The target is a bacterial methylmalonyl-CoA epimerase.

Target sequence: MIKTIKHIGLAVEDLDAASDFFRKHFQVSVSEREYFGELAFAFIPVEQMSLELLQSTSDDGQIAKFIQKKGQGVHHIAFEVDDIQAELDRLKAEGLKLINEKPYLNAHEDLVAFIHPKSTYGVLIELIQTRTGG

Starting nanobody, numbered sequentially along the chain: QVQLVESGGGLVQAGGSLRLSCAASGSKSNIPFMGWYRQAPGKQRELVAAIKRNSKEYYGDFVKGRFTISRGNAKNTVYLQMNSLSVEDTAVYYCAAVRDHAGIDARMYWGQGTQVTVSS

In silico complex, binder last:
Amino acid sequence: MIKTIKHIGLAVEDLDAASDFFRKHFQVSVSEREYFGELAFAFIPVEQMSLELLQSTSDDGQIAKFIQKKGQGVHHIAFEVDDIQAELDRLKAEGLKLINEKPYLNAHEDLVAFIHPKSTYGVLIELIQTRTGG
Amino acid sequence: QVQLVESGGGLVQAGGSLRLSCAASGSKSNIPFMGWYRQAPGKQRELVAAIKRNSKEYYGDFVKGRFTISRGNAKNTVYLQMNSLSVEDTAVYYCAAVRDHAGIDARMYWGQGTQVTVSS
């Protein structure tokens, strides 16, 4: 079952500039920069959820490709779930196209998987199970 | 396309050890996620161990210190040292990799699998 929205990912061209913009105009904190492969990211906590600022560190990275096609903006929505494998199995049985049929670990050691936007009204959906989520 | 080749599986007596290896090809850069999954008959495939580009290690709770994942000297090569094996560890072990975290290219690449059989 979906528990909550964990974060909303925002594709940006310049992570430092976007971080400064949100700090200045919305008076929020921005976490330290983190990496997963060529992806750089940082979080803006907003109560029990976060905005996630995302930048590619190379011109052929996924965020750079997204921006080339669609511009800066909302990239994906991440739902926290209690049993990610059960949700993936159910969604596959319901005919949704999955990018990942099995979860893998993100930079925070949470189990994650993506649903293909063809099945979700053009929105890239991420499912996240935290290690203590049960 | 990323291609994964596993080796090192086989038959071993309970209490014994095996070392699995996996080499990834088809990527010019280091792969940020590589891991081992296993699937026992009648069960779901489950994450056993993973190693991230920063060499941080993750282990499933059932591992309980018995297995060690490591990177090899060769680019995009990982090993799984399995010690104190029991019959419950009998499964097909798969190497997996993720090149990109976000977007359609966040797909997981899988090897063909290597059988590990632990006899009592």
């Amino acid at each position: 079952m979906i528990k909550t929205i964990k974060h909303i990912g925002l594709a940006v061209e310049d992570l430092d500039a976007a971080s400064d913009f949100f700090r200045k105009h919305f008076q929020v904190s921005v976490s330290e920069r983190e990496y997963f492969g060529e992806l750089a990211f940082a979080f803006i906590p907003v109560e029990q959820m976060s905005l996630e600022l995302l930048q590619s560190t190379s011109d052929d990275g996924q965020i750079a490709k997204f921006i080339q096609k669609k511009g800066q903006g909302v990239h994906h929505i991440a739902f926290e779930v209690d049993d990610i494998q059960a949700e993936l199995d159910r969604l596959k049985a319901e005919g949704l196209k999955l990018i990942n049929e099995k979860p893998y670990l993100n930079a925070h050691e949470d189990l994650v998987a993506f649903i293909h936007p063809k099945s979700t009204y053009g929105v890239l959906i991420e499912l996240i199970q935290t290690r203590t989520g049960g | 396309q990323v291609q994964l080749v596993e080796s090192g599986g086989g038959l071993v007596q309970a209490g014994g050890s095996l070392r699995l290896s996996c080499a990834a090809s088809g990527s010019k850069s280091n792969i940020p996620f590589m891991g081992w999954y296993r699937q026992a008959p009648g069960k779901q495939r489950e994450l056993v161990a993973a190693i991230k580009r920063n060499s941080k290690e993750y282990y499933g709770d059932f591992v309980k210190g018995r297995f060690t994942i490591s990177r090899g000297n060769a680019k995009n090569t990982v090993y799984l040292q399995m010690n104190s094996l029991s019959v419950e560890d009998t499964a097909v072990y798969y190497c997996a990799a993720v090149r990109d975290h976000a977007g359609i290219d966040a797909r997981m690449y899988w090897g063909q699998g290597t059988q590990v059989t632990v006899s009592s």

The structures here are computer models, so every effect on binding is a prediction rather than a measurement.

The first mutant changes the nanobody's lysine 56 to proline in CDR2 and alanine 106 to glycine in CDR3. The predicted effect is positive. Position 56 only grazes target Glu109 either way. Gly106 keeps a backbone hydrogen bond to target Asn100 but gives up target Phe114, which binder Ala102 now touches, while binder Lys52 settles against target Leu105 and Asn106. The loops may simply sit better, though neither replacement can take sole credit. Both enter the working design.

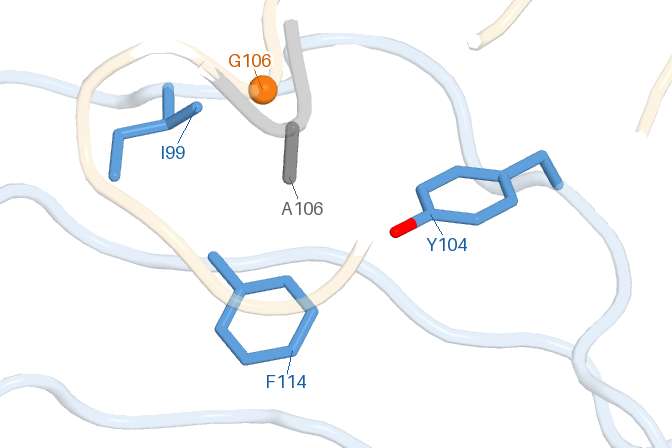
Alanine 106 to glycine, with the old side chain in gray, the new residue in orange, and target Ile99, Tyr104 and Phe114 in blue. Only one of the repeated predictions is pictured each time, with dashes for its possible hydrogen bonds; some don't hold up in repeat predictions, and the text doesn't count them.

Changing histidine 101 to asparagine in CDR3 has a strongly negative predicted effect. The histidine lies among target Phe36, Leu39, Tyr104 and Phe114 and hydrogen-bonds to that tyrosine. Asparagine is probably too small and polar to fill this largely aromatic pocket, and the mutant cannot be placed reliably on the target.

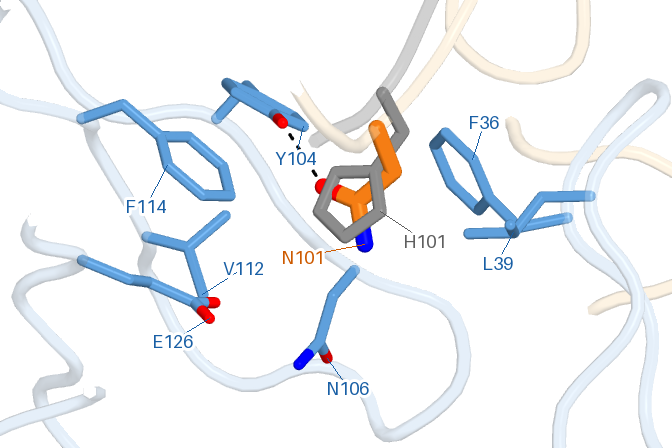
Histidine 101 to asparagine, among target Phe36, Leu39, Tyr104 and Phe114.

Next door, alanine 102 to valine has a negative predicted effect. Valine keeps the contact with target Phe114 and adds Leu39 and His75, but the salt bridge from binder Asp105 to target Lys65 disappears. The extra bulk may nudge the loop, costing more than the new contacts return.

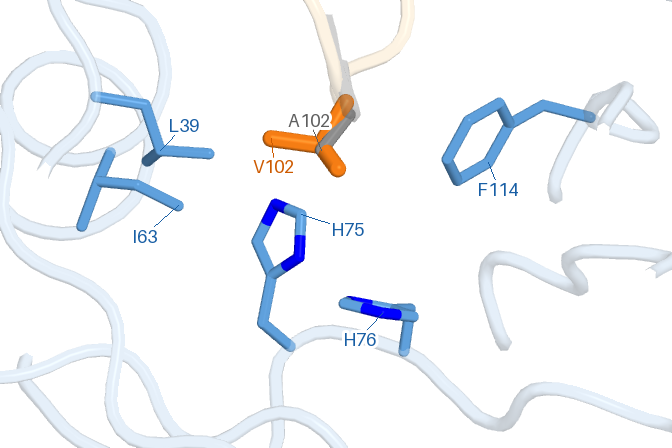
Alanine 102 to valine, beside target Leu39, His75 and Phe114.

For serine 55 to glycine in CDR2 with valine 98 to leucine in CDR3, the predicted effect is strongly negative. Ser55 rests against target Glu109 and Val98 against target Tyr104, but the mutant's placement is uncertain. Glycine could loosen its loop, or the longer leucine could crowd the tyrosine.

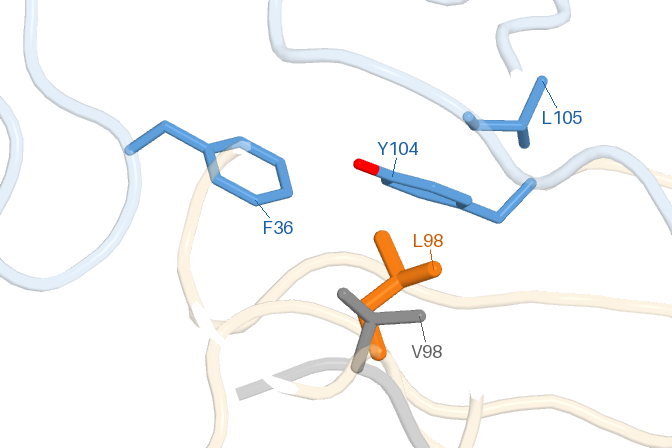
Valine 98 to leucine, overlaid on the working design's pose near target Phe36, Tyr104 and Leu105.

Serine 55 to isoleucine comes paired with histidine 101 to glutamate, and the predicted effect is again strongly negative. No dependable arrangement emerges. Putting a negative charge in the histidine's hydrophobic pocket is a plausible cause, although isoleucine beside target Glu109 may also contribute.

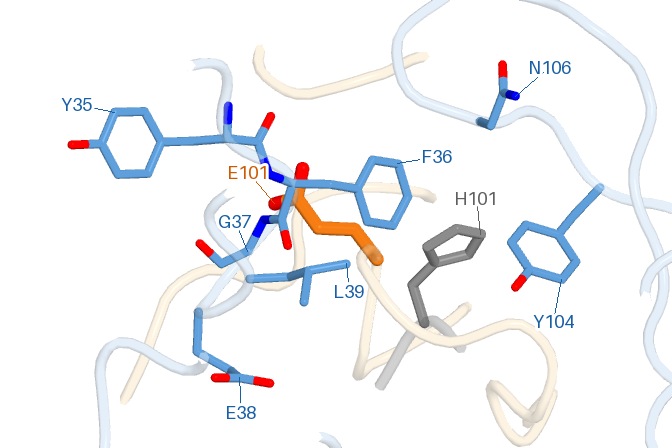
Histidine 101 to glutamate, overlaid on the working design's pose near target Phe36, Leu39 and Tyr104.

Two CDR3 replacements, histidine 101 to methionine and isoleucine 104 to leucine, together have a large negative predicted effect. Binder Ile104 normally touches target Ile99, His116 and Pro117, with a backbone hydrogen bond to Gln62. The new contacts are unclear, but methionine lacks histidine's ring and hydrogen-bonding nitrogens, and leucine branches differently from isoleucine. Hydrophobicity alone seems insufficient.

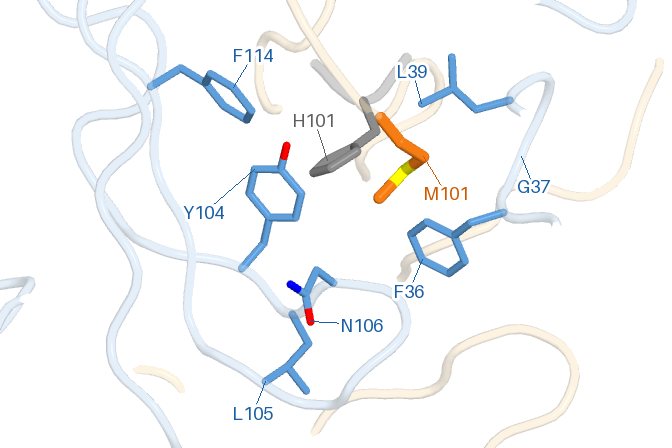
Histidine 101 to methionine, with target Phe36, Leu39, Tyr104 and Phe114.

In CDR2, the predicted effect of tyrosine 58 to arginine is strongly negative. The tyrosine lies against target Leu105 and Arg131, and without it the model finds no convincing complex. Arginine would remove an aromatic surface and bring two positive charges together, either of which could hurt.

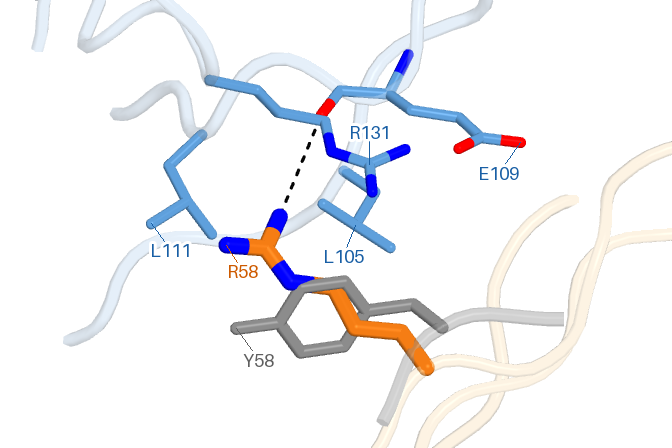
Tyrosine 58 to arginine, near target Leu105, Leu111 and Arg131.

Another mutant combines proline 32 to leucine in CDR1 with aspartate 100 to phenylalanine in CDR3. Its predicted effect is strongly negative. Pro32 fits against target Phe36 and Gly37, and Asp100 against target Gln62. Both replacements add bulk that may not fit, though the modeled complex is too uncertain to show where.

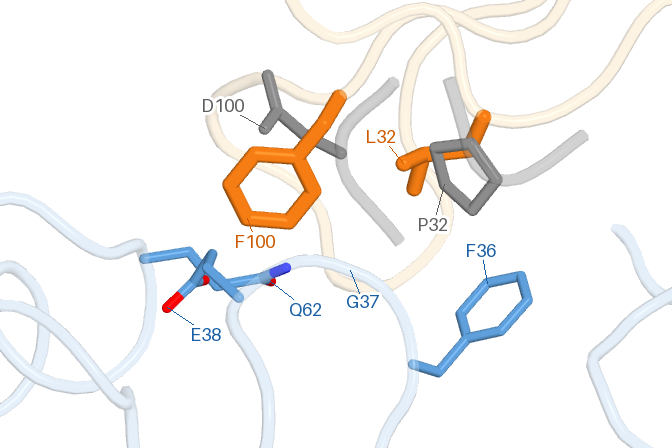
Proline 32 to leucine and aspartate 100 to phenylalanine, with target Phe36, Gly37 and Gln62.

With proline 32 to lysine and isoleucine 104 to valine, the predicted effect is sharply negative. The nanobody has no clear placement. Lysine gives up proline's rigidity beside target Phe36, while valine offers less surface to target Ile99, His116 and Pro117. Either loss could be responsible.

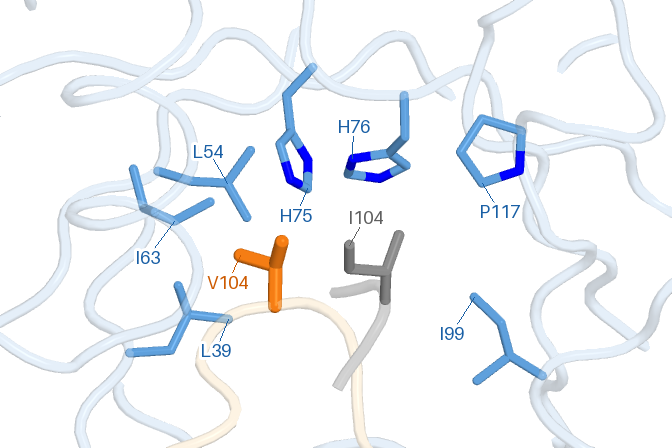
Isoleucine 104 to valine, overlaid on the working design's pose near target His75, Ile99 and Pro117.

Changing isoleucine 104 to tryptophan and aspartate 105 to histidine produces a large negative predicted effect. Tryptophan keeps target Pro117 but trades Ile99 and His116 for Lys70 and Leu124, and the position loses its backbone hydrogen bond to Gln62. His105 retains its own bond to target Gln62 but forms no salt bridge with Lys65. New contacts from binder Phe33 and Val98 to target Phe36 apparently cannot compensate.

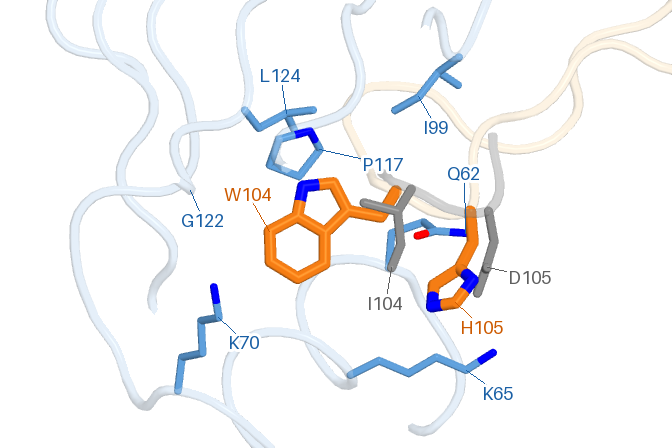
Isoleucine 104 to tryptophan and aspartate 105 to histidine, with target Gln62, Lys65, Lys70 and Pro117.

The predicted effect of glycine 103 to phenylalanine, also in CDR3, is strongly negative. Glycine only brushes target Gln62, Ile99 and Leu124, yet the mutant yields no trustworthy complex. Light contact need not mean spare room, and the loop may also rely on backbone angles that favor glycine.

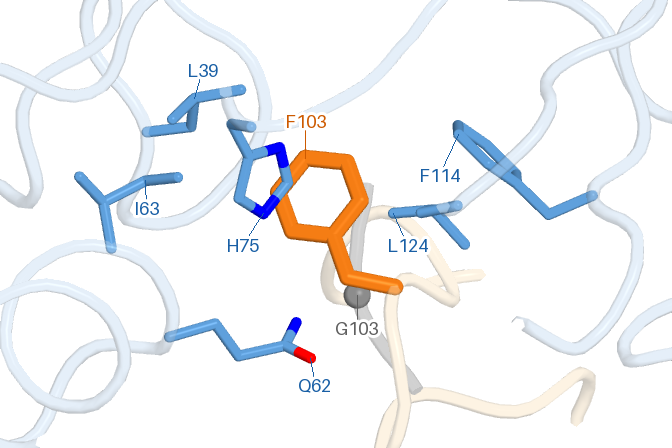
Glycine 103 to phenylalanine, among target Gln62, His75, Phe114 and Leu124.

Pairing aspartate 100 to phenylalanine with glycine 103 to valine gives a strongly negative predicted effect. Both original residues sit by target Gln62, and where their replacements settle is unresolved. The result fits a loop with little tolerance for bulk, without separating the two changes.

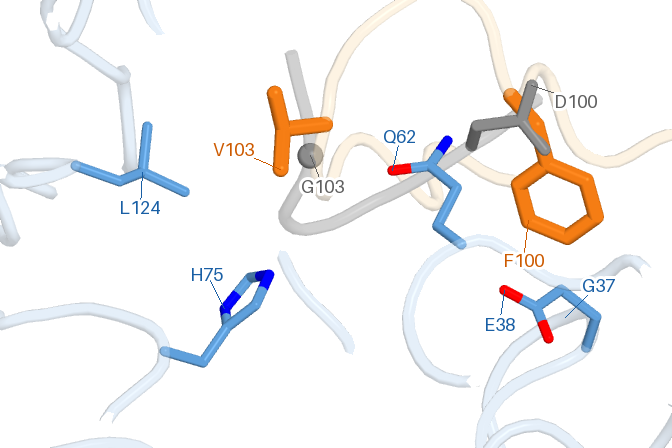
Glycine 103 to valine and aspartate 100 to phenylalanine, near target Glu38, Gln62 and Leu124.

For tyrosine 58 to glutamine plus alanine 102 to isoleucine, the predicted effect is heavily negative. The model offers no reliable contacts. Glutamine removes the ring beside target Leu105 and Arg131, and isoleucine may crowd the space by target Phe114, echoing the single replacements at both positions.

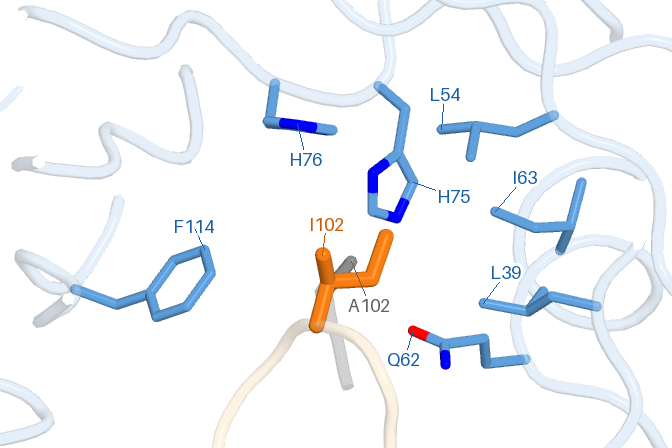
Alanine 102 to isoleucine, with target Leu39, His75 and Phe114.

On its own, aspartate 105 to histidine has a negative predicted effect. Histidine keeps the backbone hydrogen bond to target Gln62 and leans against that residue, and binder Val98 picks up target Phe36. Losing the salt bridge to target Lys65 probably outweighs these gains. The penalty is milder than when tryptophan 104 came along, suggesting that the tryptophan added harm of its own.

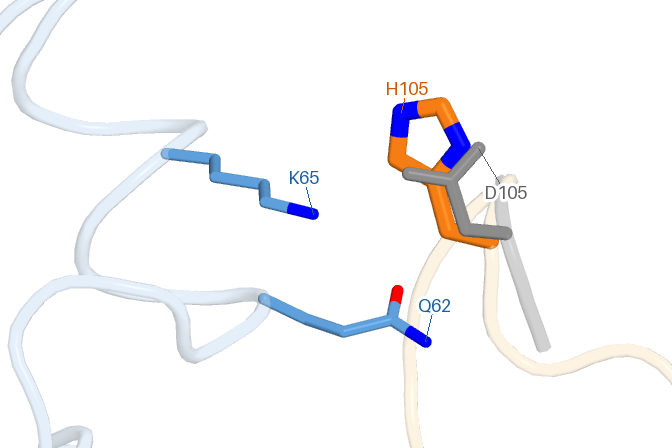
Aspartate 105 to histidine, beside target Gln62 and Lys65.

Back in CDR2, lysine 52 to alanine has a strongly positive predicted effect. Lysine touches target Leu105 and Asn106 and hydrogen-bonds to the backbone of Asn106 and Ala107, whereas alanine simply meets target Phe36. The contacts alone do not explain so large a gain. Perhaps confining a long, charged side chain costs more than its hydrogen bonds repay, and a methyl group suits the aromatic neighbor better. Ala52 joins Pro56 and Gly106 in the working design.

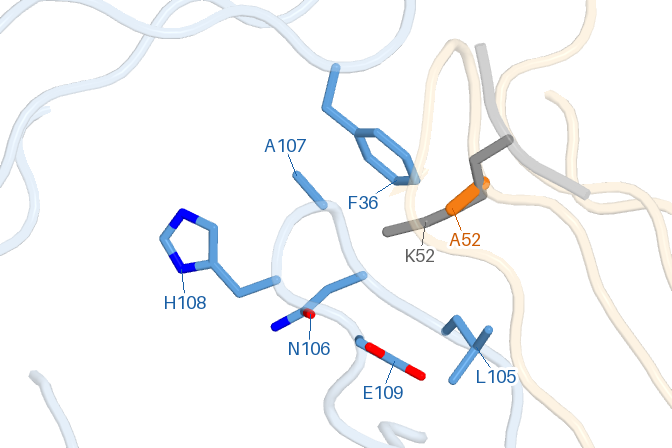
Lysine 52 to alanine, with target Phe36, Leu105, Asn106 and Ala107.

Against this updated design, the predicted effect of phenylalanine 33 to tryptophan in CDR1 is strongly negative. Tryptophan still touches target Tyr104 and Leu105 and adds Phe36, so no lost contact accounts for the drop. The larger ring may strain an already snug fit.

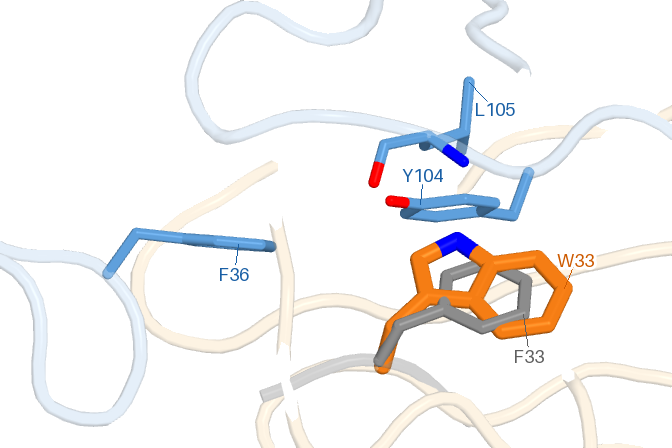
Phenylalanine 33 to tryptophan, beside target Phe36, Tyr104 and Leu105.

Histidine 101 to tryptophan together with aspartate 105 to glutamine has a large negative predicted effect. Tryptophan keeps target Phe36, Leu39 and Phe114, reaches His75 and His76, and gains a backbone hydrogen bond to Gln62, but loses Tyr104 entirely. Glutamine only skims target Gln62 and Lys65, leaving no salt bridge. Binder Ala52 also parts from target Phe36, and binder Ile104 from target Ile99, suggesting a wider disturbance.

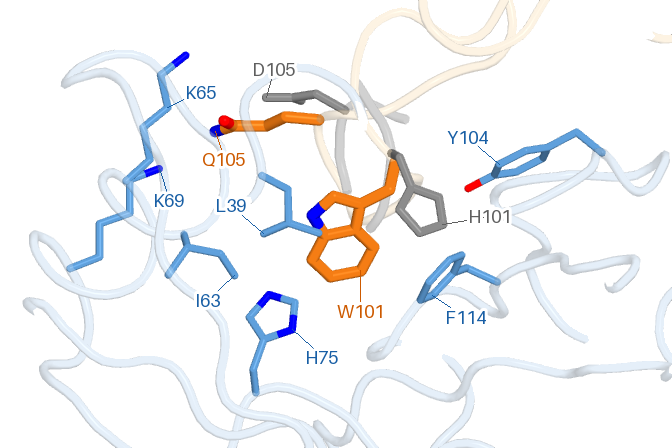
Histidine 101 to tryptophan and aspartate 105 to glutamine, with target Leu39, Lys65, Tyr104 and Phe114.

For proline 32 to asparagine, the predicted effect is strongly negative. Proline's fit against target Phe36 and Gly37 gives way to an ill-defined complex. Its compact, rigid ring probably both shapes CDR1 and matches this surface, which would also fit the mutants carrying leucine or lysine here.

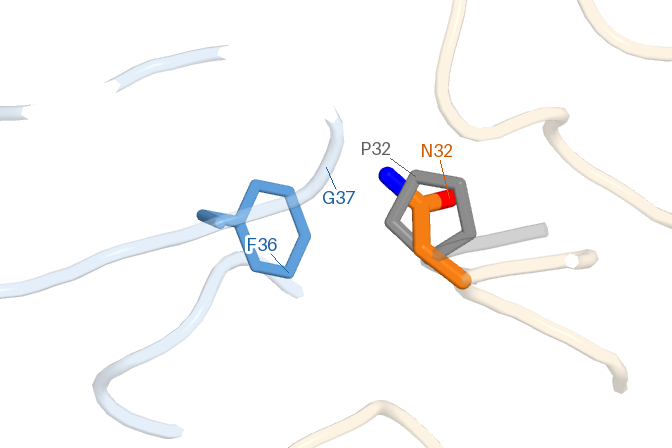
Proline 32 to asparagine, next to target Phe36 and Gly37.

The top-ranked variant carries lysine 52 to alanine, lysine 56 to proline and alanine 106 to glycine. Relative to the start, the predicted effect is strongly positive, and the interface is modeled with confidence.

Final nanobody: QVQLVESGGGLVQAGGSLRLSCAASGSKSNIPFMGWYRQAPGKQRELVAAIARNSPEYYGDFVKGRFTISRGNAKNTVYLQMNSLSVEDTAVYYCAAVRDHAGIDGRMYWGQGTQVTVSS

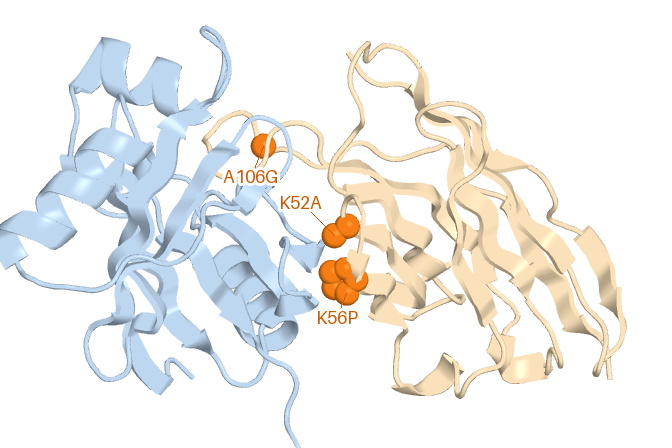
The whole final complex, with the target in pale blue, the nanobody in pale orange, and side chains that differ from the start as orange spheres.

The predictions favor a binder that fits closely around target Phe36, Tyr104, Leu105 and Phe114. In CDR3, that means His101 for its ring and hydrogen bond, small residues at 102 and 103, and a negative charge at 105 facing target Lys65. Binder Val98, Asp100 and Ile104 are sensible to keep, as are Pro56 and Gly106, although each was changed only in combination. In the other loops, the models prefer rigid Pro32, phenylalanine at 33, aromatic Tyr58 and a small, nonpolar residue at 52. Framework residues Tyr37, Gln44, Arg45 and Trp110, never varied here, add contacts around target Asp89, Lys102 and Pro103.

The same predictions argue against extra bulk at binder positions 33, 102 and 103, long positive side chains at 52 and 58, and giving up His101 or the Asp105 salt bridge. On this target, they favor side chains that fit the available space over larger ones that merely touch more residues.